Designing a minibinder against a bacterial flavodoxin-like domain

The surface covered by the binder was made mostly of loops: one rich in leucine, isoleucine and phenylalanine, another running from a tyrosine into a stretch of small residues, and several lysines and arginines nearby. The target was a bacterial flavodoxin-like domain-containing protein, and the binder was a 74-residue minibinder with three helices. All the complexes were computer models, and every binding outcome was a prediction drawn from them, with nothing measured.

Target sequence: MKKALVIYNSKTGKTKSFAENISNFLNENNIDAKAVSIIESKNDDVLNADYIFLGCWTSGLFLILQHPEKVWIEFANTLPDLKNKKVGLFTTYKLATGSMFRNMKKHLNGKIDDVLIEIKSRNNKLDTRNSEKILEFIK

Starting binder sequence: QSYEEALLVVRISKYLIEIQKKLIKLAEELEGEGKEEAEEAADRHEDVLDRFLELAEEYFKGYSEAEIEALERQ

Predicted starting complex, target first:
């Protein structure tokens, strides 16, 4: 059974809730998945996972400078080499994400090959569009 | 990038954001086919807004967050 680790940074619980919904959907589709915060994450678990989802709530001034918060950036800097793993990104937001995913990938430069999936949610739920993307990603 | 260009970008961003707010609100209030149409419109507009904001980032190079906040208040 393939393993997935869904690692989130959450301020109000919204991103945590979205991460848990991603994890639940993966488990329903025969992937051994768990959601953990950036504080709970252990590099041994990251290295043992086949799929890695990295997520943070969208921060930024209005919608002009969307970026992950500093503690997520520091976490990203501590990650091991992920080049042999399937990596996805996720975020929560109110209106739009702007440059959020670009800025997340900037801080993962040198640790990943490609981000194969980017999913976002305004309501913390996993909608049909995102679930279809996840099903394609895990094939 | 001049101050006037940055101010114009902020004003366009605010307009696009207000449209997005209205589309999301409409999608929340409607039912049936009207709801689906509003949700699709909100998704399309969000894509335009995301692309615009990514391109607009170049106009704020060298600006602090406080300076950008000041532009937004104009």
């Amino acid at each position: 059974m393939k393993k997935a680790l869904v690692i989130y940074n959450s301020k109000t619980g919204k991103t945590k809730s979205f991460a848990e919904n991603i994890s639940n959907f993966l488990n329903e589709n025969n992937i051994d998945a768990k959601a953990v915060s950036i504080i709970e994450s252990k590099n041994d678990d990251v290295l043992n996972a086949d799929y890695i989802f990295l997520g943070c709530w969208t921060s930024g001034l209005f919608l002009i400078l969307q970026h992950p918060e500093k503690v997520w950036i520091e976490f990203a800097n501590t990650l091991p080499d992920l080049k042999n793993k399937k990596v996805g990104l996720f975020t929560t937001y109110k209106l739009a994400t702007g440059s959020m995913f670009r800025n997340m990938k900037k801080h993962l430069n040198g640790k990943i090959d490609d981000v194969l999936i980017e999913i976002k949610s305004r309501n913390n739920k996993l909608d049909t569009r995102n679930s279809e993307k996840i099903l394609e990603f895990i094939k | 990038q001049s101050y006037e260009e940055a101010l114009l970008v902020v004003r366009i961003s605010k307009y696009l954001i207000e449209i997005q707010k209205k589309l999301i609100k409409l999608a929340e209030e409607l039912e049936g086919e009207g709801k689906e149409e509003a949700e699709e419109a909100a998704d399309r507009h969000e894509d335009v807004l995301d692309r615009f904001l990514e391109l607009a980032e170049e106009y704020f190079k060298g600006y602090s967050e406080a300076e950008i906040e000041a532009l937004e208040r104009q």

At the start, the binder's second helix lay across target residues Tyr93 to Ser99 and formed salt bridges with Arg102, Lys120 and Arg122. The first and third helices helped cover the hydrophobic loop around the target's Phe62 to Leu65. A script chose the substitutions, making each variant from the best design so far.

1. The first variant changed binder Glu57 to Asp, shortening a second-helix side chain that formed a salt bridge with the target's Arg102. Predicted binding was essentially unchanged, and the starting design stayed. The aspartate kept the bridge and hydrogen-bonded to target Ser99, while binder Lys14 came against target Leu63. Either acid apparently suited this polar spot.

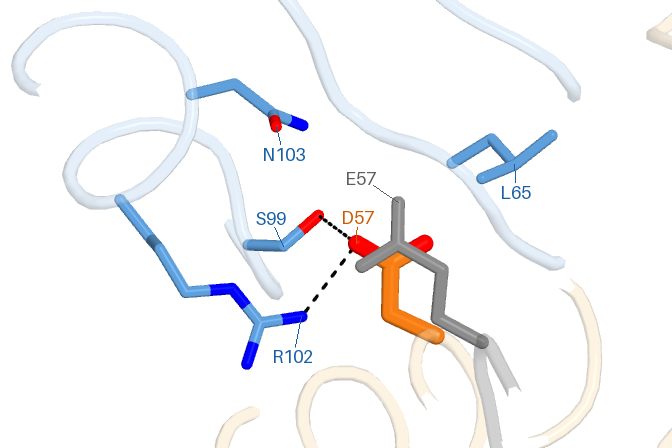
Binder Glu57 to Asp beside Leu65, Ser99 and Arg102, with the old side chain in gray, the new one in orange and target residues in blue. Throughout, dashed lines are the polar contacts of just the one model drawn; the discussion ignores those that don't recur across predictions.

2. Next came Asp43 to Tyr in the second helix and Glu72 to Ile in the third. Asp43 had only grazed the target's Arg122, and Glu72 had rested on its Phe62. The modelled interface improved, and both substitutions were carried forward. Tyr43 lay against target Arg129, and Ile72 touched Phe62 and Ile64, although binder Leu53 lost contact with Ile64. Aromatic rings pack well on arginine, and isoleucine suits an oily loop better than a charge does, so either change could have helped.

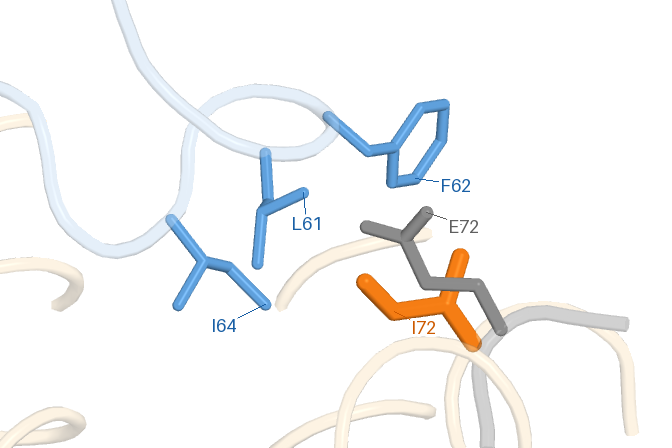
Binder Glu72 to Ile, with target Leu61, Phe62 and Ile64.

3. This variant combined Lys14 to Arg, Glu57 to Thr and Phe60 to Arg. On the target, Lys14 had touched Phe62 and Phe60 had touched Ile64, while Glu57 had reached Leu65, Ser99 and Arg102. The predicted effect was strongly negative, with no reliable placement of the binder, and the variant was dropped. Losing the acid or putting a charge against Ile64 were plausible causes, but they could not be separated.

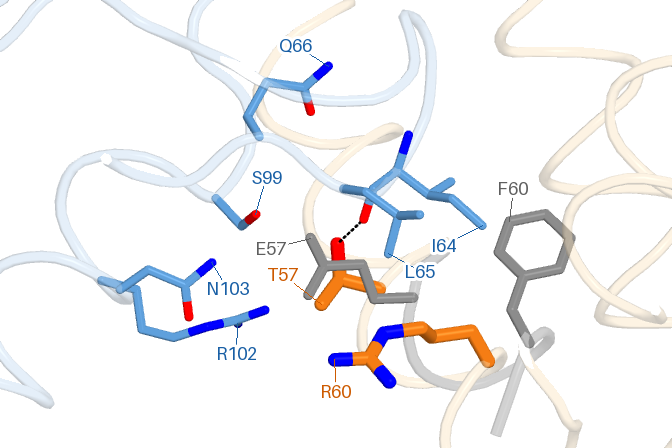
Binder Glu57 to Thr and Phe60 to Arg, near target Ile64, Leu65, Ser99 and Arg102.

4. Lys21 to Glu reversed a first-helix charge lying against the target's Leu95, and Glu40 to Ala trimmed a second-helix residue that just brushed its Arg129. Predicted binding stayed about level, so neither was kept. Glu21 still leaned on Leu95, Ala40 made no lasting contact, and the third helix added contacts with target Leu63 and Ile64. Position 21 probably offered the carbon stem of its side chain, whatever the charge at the tip.

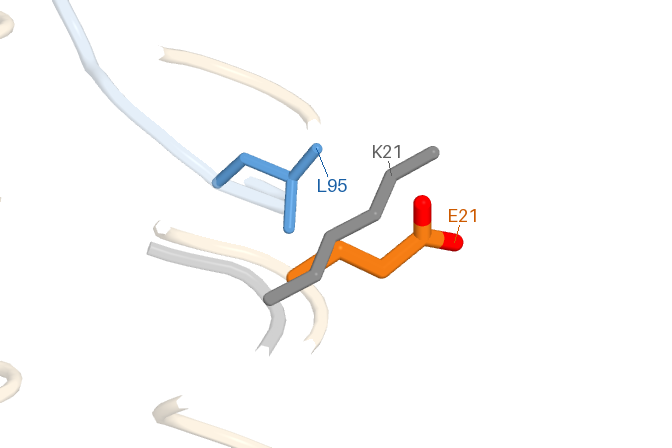
Binder Lys21 to Glu, next to target Leu95.

5. Glu57 to Met replaced the acid that touched target Leu65, hydrogen-bonded to Ser99 and paired with Arg102. This was predicted to impair binding, and the glutamate stayed. Methionine only skimmed Ser99 and Arg102. The likely lesson was that the site needed a good hydrogen-bond acceptor, which a greasy chain of similar length could not supply.

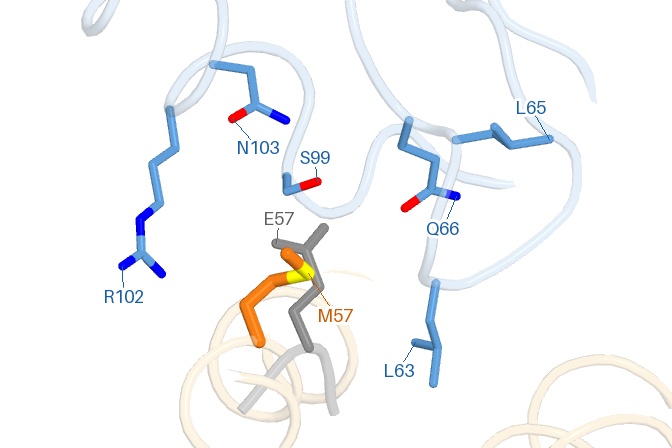
Binder Glu57 to Met, with target Leu65, Ser99 and Arg102.

6. Each helix then received a substitution: Ile17 to Ala, Asp47 to Lys and Glu65 to Lys. Ile17 had sat against the target's Phe62 and Leu63, Asp47 had no consistent partner, and Glu65 had touched target Leu61. The predicted effect was positive, and all three entered the best design so far. Ala17 touched the target only lightly, Lys47 remained free, and Lys65 still met Leu61. Binder Leu49 gained contact with Leu63, while binder Asp50 stopped packing against target Thr97. The smaller alanine may have let the loop settle differently, but the contacts did not identify which substitution helped.

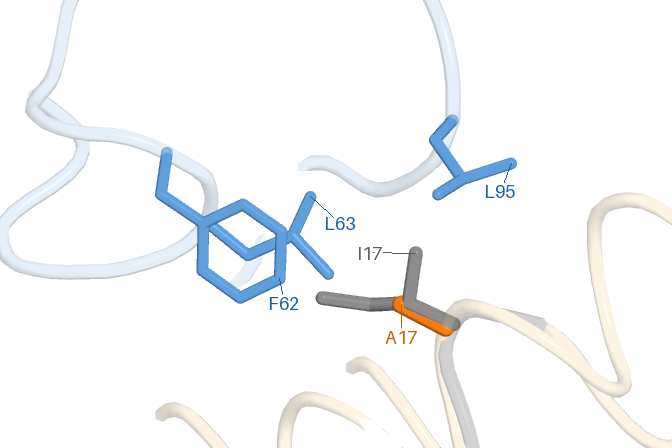
Binder Ile17 to Ala, facing target Phe62, Leu63 and Leu95.

7. Glu46 to Ile was paired with Ile72 to Leu. In the second helix, Glu46 had packed against and hydrogen-bonded to target Tyr93 and bridged to Lys120; Ile72 had touched target Leu61, Phe62 and Ile64. The modelled interface deteriorated sharply, leaving no dependable arrangement, and the pair was discarded. Removing the polar group at 46 seemed the likelier cause, since the other swap was conservative, though neither was tried alone.

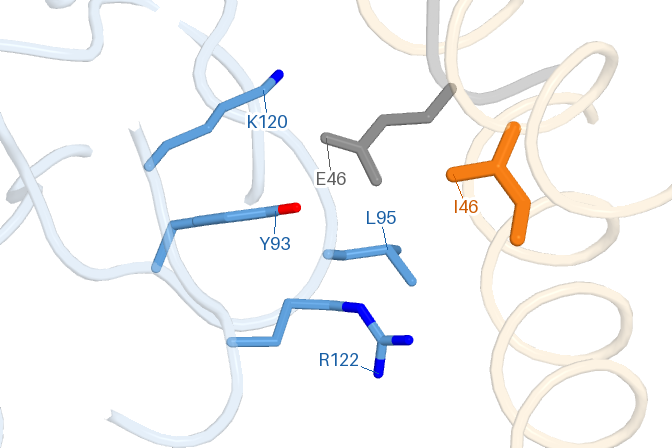
Binder Glu46 to Ile, overlaid on the earlier design's pose, with target Tyr93, Leu95, Lys120 and Arg122.

8. Ile24 to Met altered a first-helix residue resting on the target's Arg122. It made little difference to predicted binding, and isoleucine was retained. Methionine rested on the same arginine. Elsewhere, binder Glu54 traded target Gly98 for Arg102, and Leu49 left Leu63. Either nonpolar side chain seemed able to cover the arginine's stem.

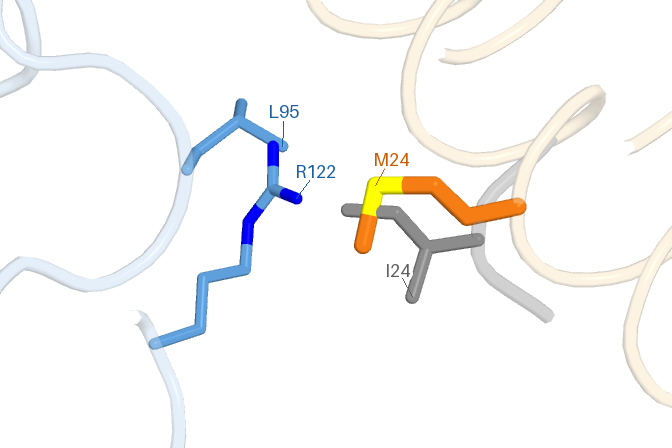
Binder Ile24 to Met, with target Leu95 and Arg122.

9. In the third helix, Glu69 to Leu changed a residue that touched the target's Leu61. The predicted effect was neutral, and the substitution was not adopted. Leucine made the same contact, suggesting that extra hydrophobicity bought little at this end of the loop.

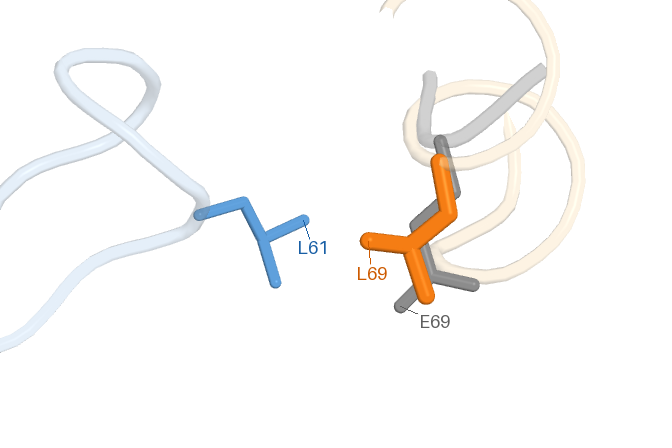
Binder Glu69 to Leu, beside target Leu61.

10. Leu49 to Arg and Leu53 to Thr changed neighbouring turns of the second helix. Both leucines had touched target Leu63, with Leu49 also on Ala96 and Leu53 on Gly98. Predicted binding was greatly reduced, no convincing complex emerged, and both leucines stayed. A charge and a shorter polar residue probably disrupted the nonpolar patch between the two target loops, though their separate shares were unknown.

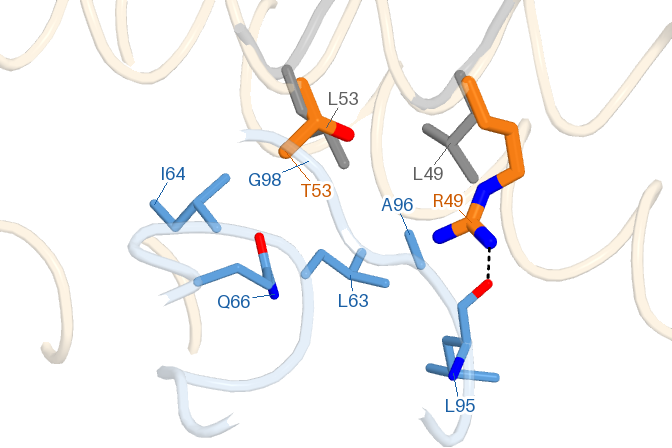
Binder Leu49 to Arg and Leu53 to Thr, near target Leu63, Ile64, Ala96 and Gly98.

11. Ile24 to Glu returned to the binder position lying against target Arg122. The modelled interface deteriorated, so the variant was set aside. Glutamate kept the contact and added a salt bridge to the arginine, while Leu49 again left Leu63. Since methionine had been tolerated with that same loss, the likelier explanation was that an exposed ion pair did not repay the loss of a nonpolar side chain.

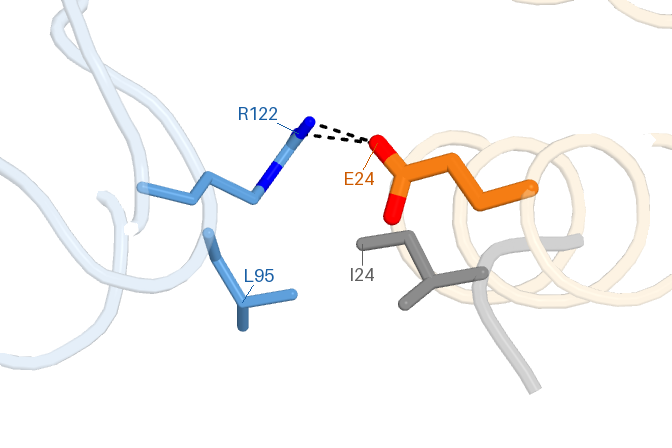
Binder Ile24 to Glu, with target Leu95 and Arg122.

12. Leu53 to Asn, made alone, changed the residue touching the target's Leu63 and Gly98. The predicted effect was negative, and leucine remained. Asparagine hydrogen-bonded to the backbone of Leu63 and touched Ile64, and binder Glu54 reached Arg102. Those gains apparently could not replace leucine's hydrophobic bulk, a reading consistent with the earlier variant containing threonine here.

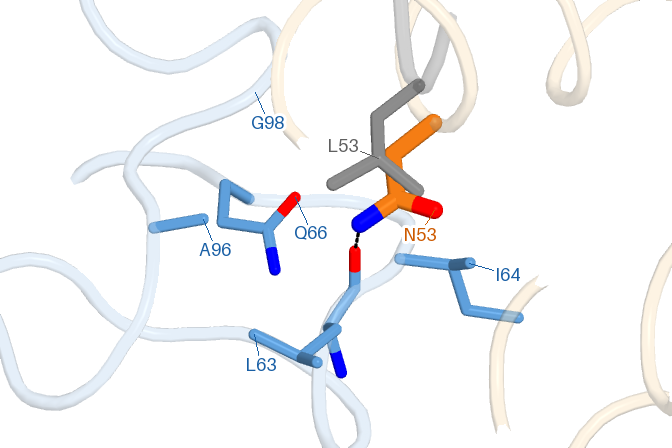
Binder Leu53 to Asn, among target Leu63, Ile64 and Gly98.

13. Glu46 to Gln removed the charge from the binder residue that engaged target Tyr93 and Lys120. Predicted binding held roughly steady, and glutamate was kept. Glutamine lost the salt bridge and the hydrogen bond to Tyr93, but still lay on that ring and bonded to the backbone of Leu95. Binder Asp50 gained packing on target Ala96 and Thr97, while Lys14 and Leu49 lost contacts with the hydrophobic loop. Set beside the isoleucine variant, this suggested that hydrogen bonding mattered more than charge at 46.

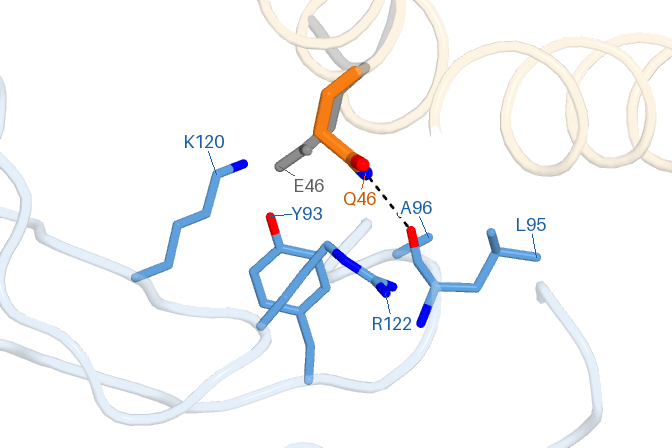
Binder Glu46 to Gln, with target Tyr93, Leu95 and Lys120.

14. Lys14 to Gly and Gln20 to Trp in the first helix came with Glu54 to Ala in the second. On the target, Lys14 had touched Phe62, Gln20 had touched Leu95, and Glu54 had lain over Gly98 and Ser99. The combination was predicted to impair binding severely, gave no trustworthy binding position, and was dropped. Glycine may have loosened the helix, tryptophan may have crowded the loop, or alanine may have left a gap.

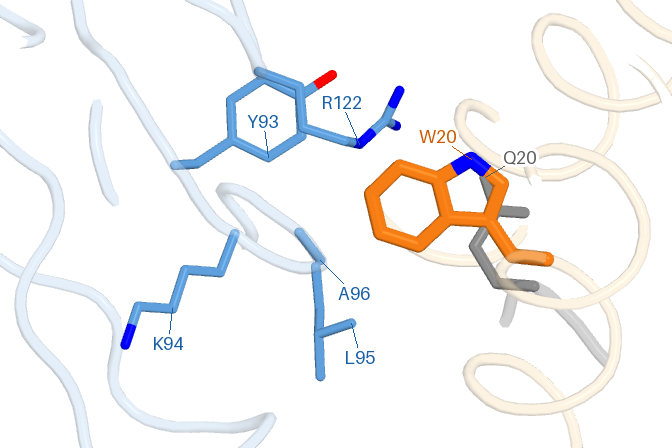
Binder Gln20 to Trp, near target Tyr93, Leu95 and Arg122.

15. Glu57 to Asp came up again, now in a binder carrying the substitutions from variants 2 and 6, where the glutamate contacted target Leu65, Ser99 and Arg102. Predicted binding was improved, and this became the best design so far. Aspartate gave up the salt bridge but kept the other contacts and added a hydrogen bond to the backbone of Leu65; binder Glu54 left Ser99. The shorter acid probably fitted this backbone better in the altered binder, so a substitution that once made no difference now counted.

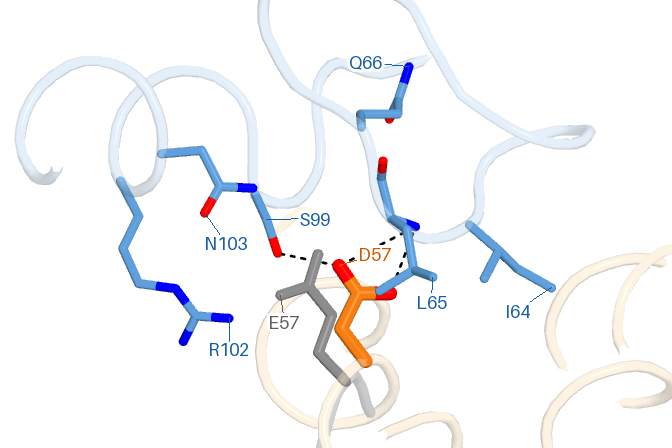
Binder Glu57 to Asp, with target Leu65, Ser99 and Arg102.

16. Phe60 to Leu put a smaller side chain on the second-helix position that touched the target's Ile64. The modelled interface improved, and the substitution was kept. Leucine still met Ile64, binder Glu58 formed a salt bridge with Arg102, and binder Ile68 came against Leu65. Meanwhile Leu49 left Leu63, and Glu54 lost its contacts with Gly98 and Arg102. Reducing the bulk while staying hydrophobic may have let the helices seat more comfortably.

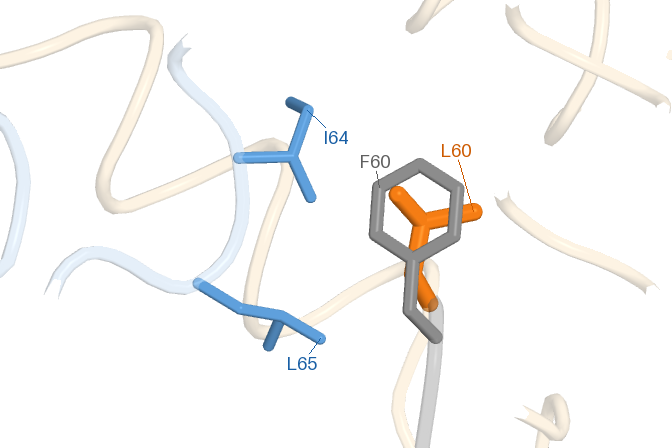
Binder Phe60 to Leu, with target Ile64 and Leu65.

That variant was the best overall, with a confidently modelled interface and far better predicted binding than the start. It carried Ile17 to Ala, Asp43 to Tyr, Asp47 to Lys, Glu57 to Asp, Phe60 to Leu, Glu65 to Lys and Glu72 to Ile.

Final binder sequence: QSYEEALLVVRISKYLAEIQKKLIKLAEELEGEGKEEAEEAAYRHEKVLDRFLELADEYLKGYSKAEIEALIRQ

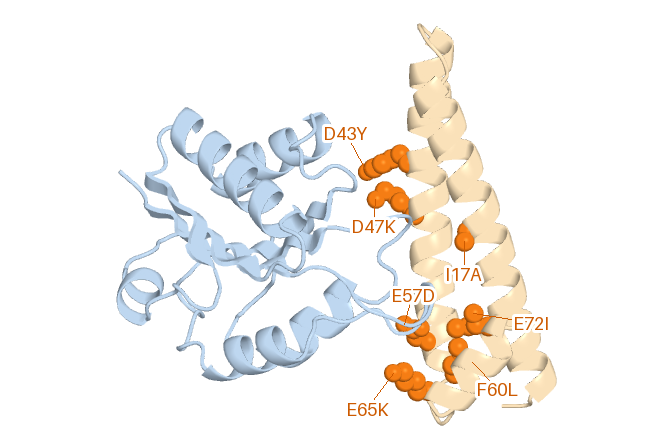
The final complex, with the target in pale blue, the binder in pale orange and side chains that differ from the start as orange spheres.

For this target, the predictions favored a second helix that supplied both nonpolar packing and well-placed polar groups. Binder Leu49, Leu53 and Leu60 covered target Ala96, Leu63, Gly98 and Ile64, with Ile68 and Ile72 covering Leu61, Phe62 and Leu65. Binder position 46 accepted Glu or Gln beside Tyr93, and position 57 did best with Asp bonding to Ser99 and the Leu65 backbone. Binder Asp50 held the backbone of Thr97 and Gly98 and paired with Lys120, though it was never varied. A nonpolar residue at 24 suited target Arg122, while Ala17 and Tyr43 were favored only as parts of combinations.

The predictions argued against a polar residue at binder position 53, methionine at 57 and an acid at 24. Less certainly, since these came with other substitutions, they discouraged arginine at 49 or 60, isoleucine at 46, glycine at 14 and tryptophan at 20. Above all, they favored keeping the hydrophobic packing over trading it for an extra salt bridge or hydrogen bond.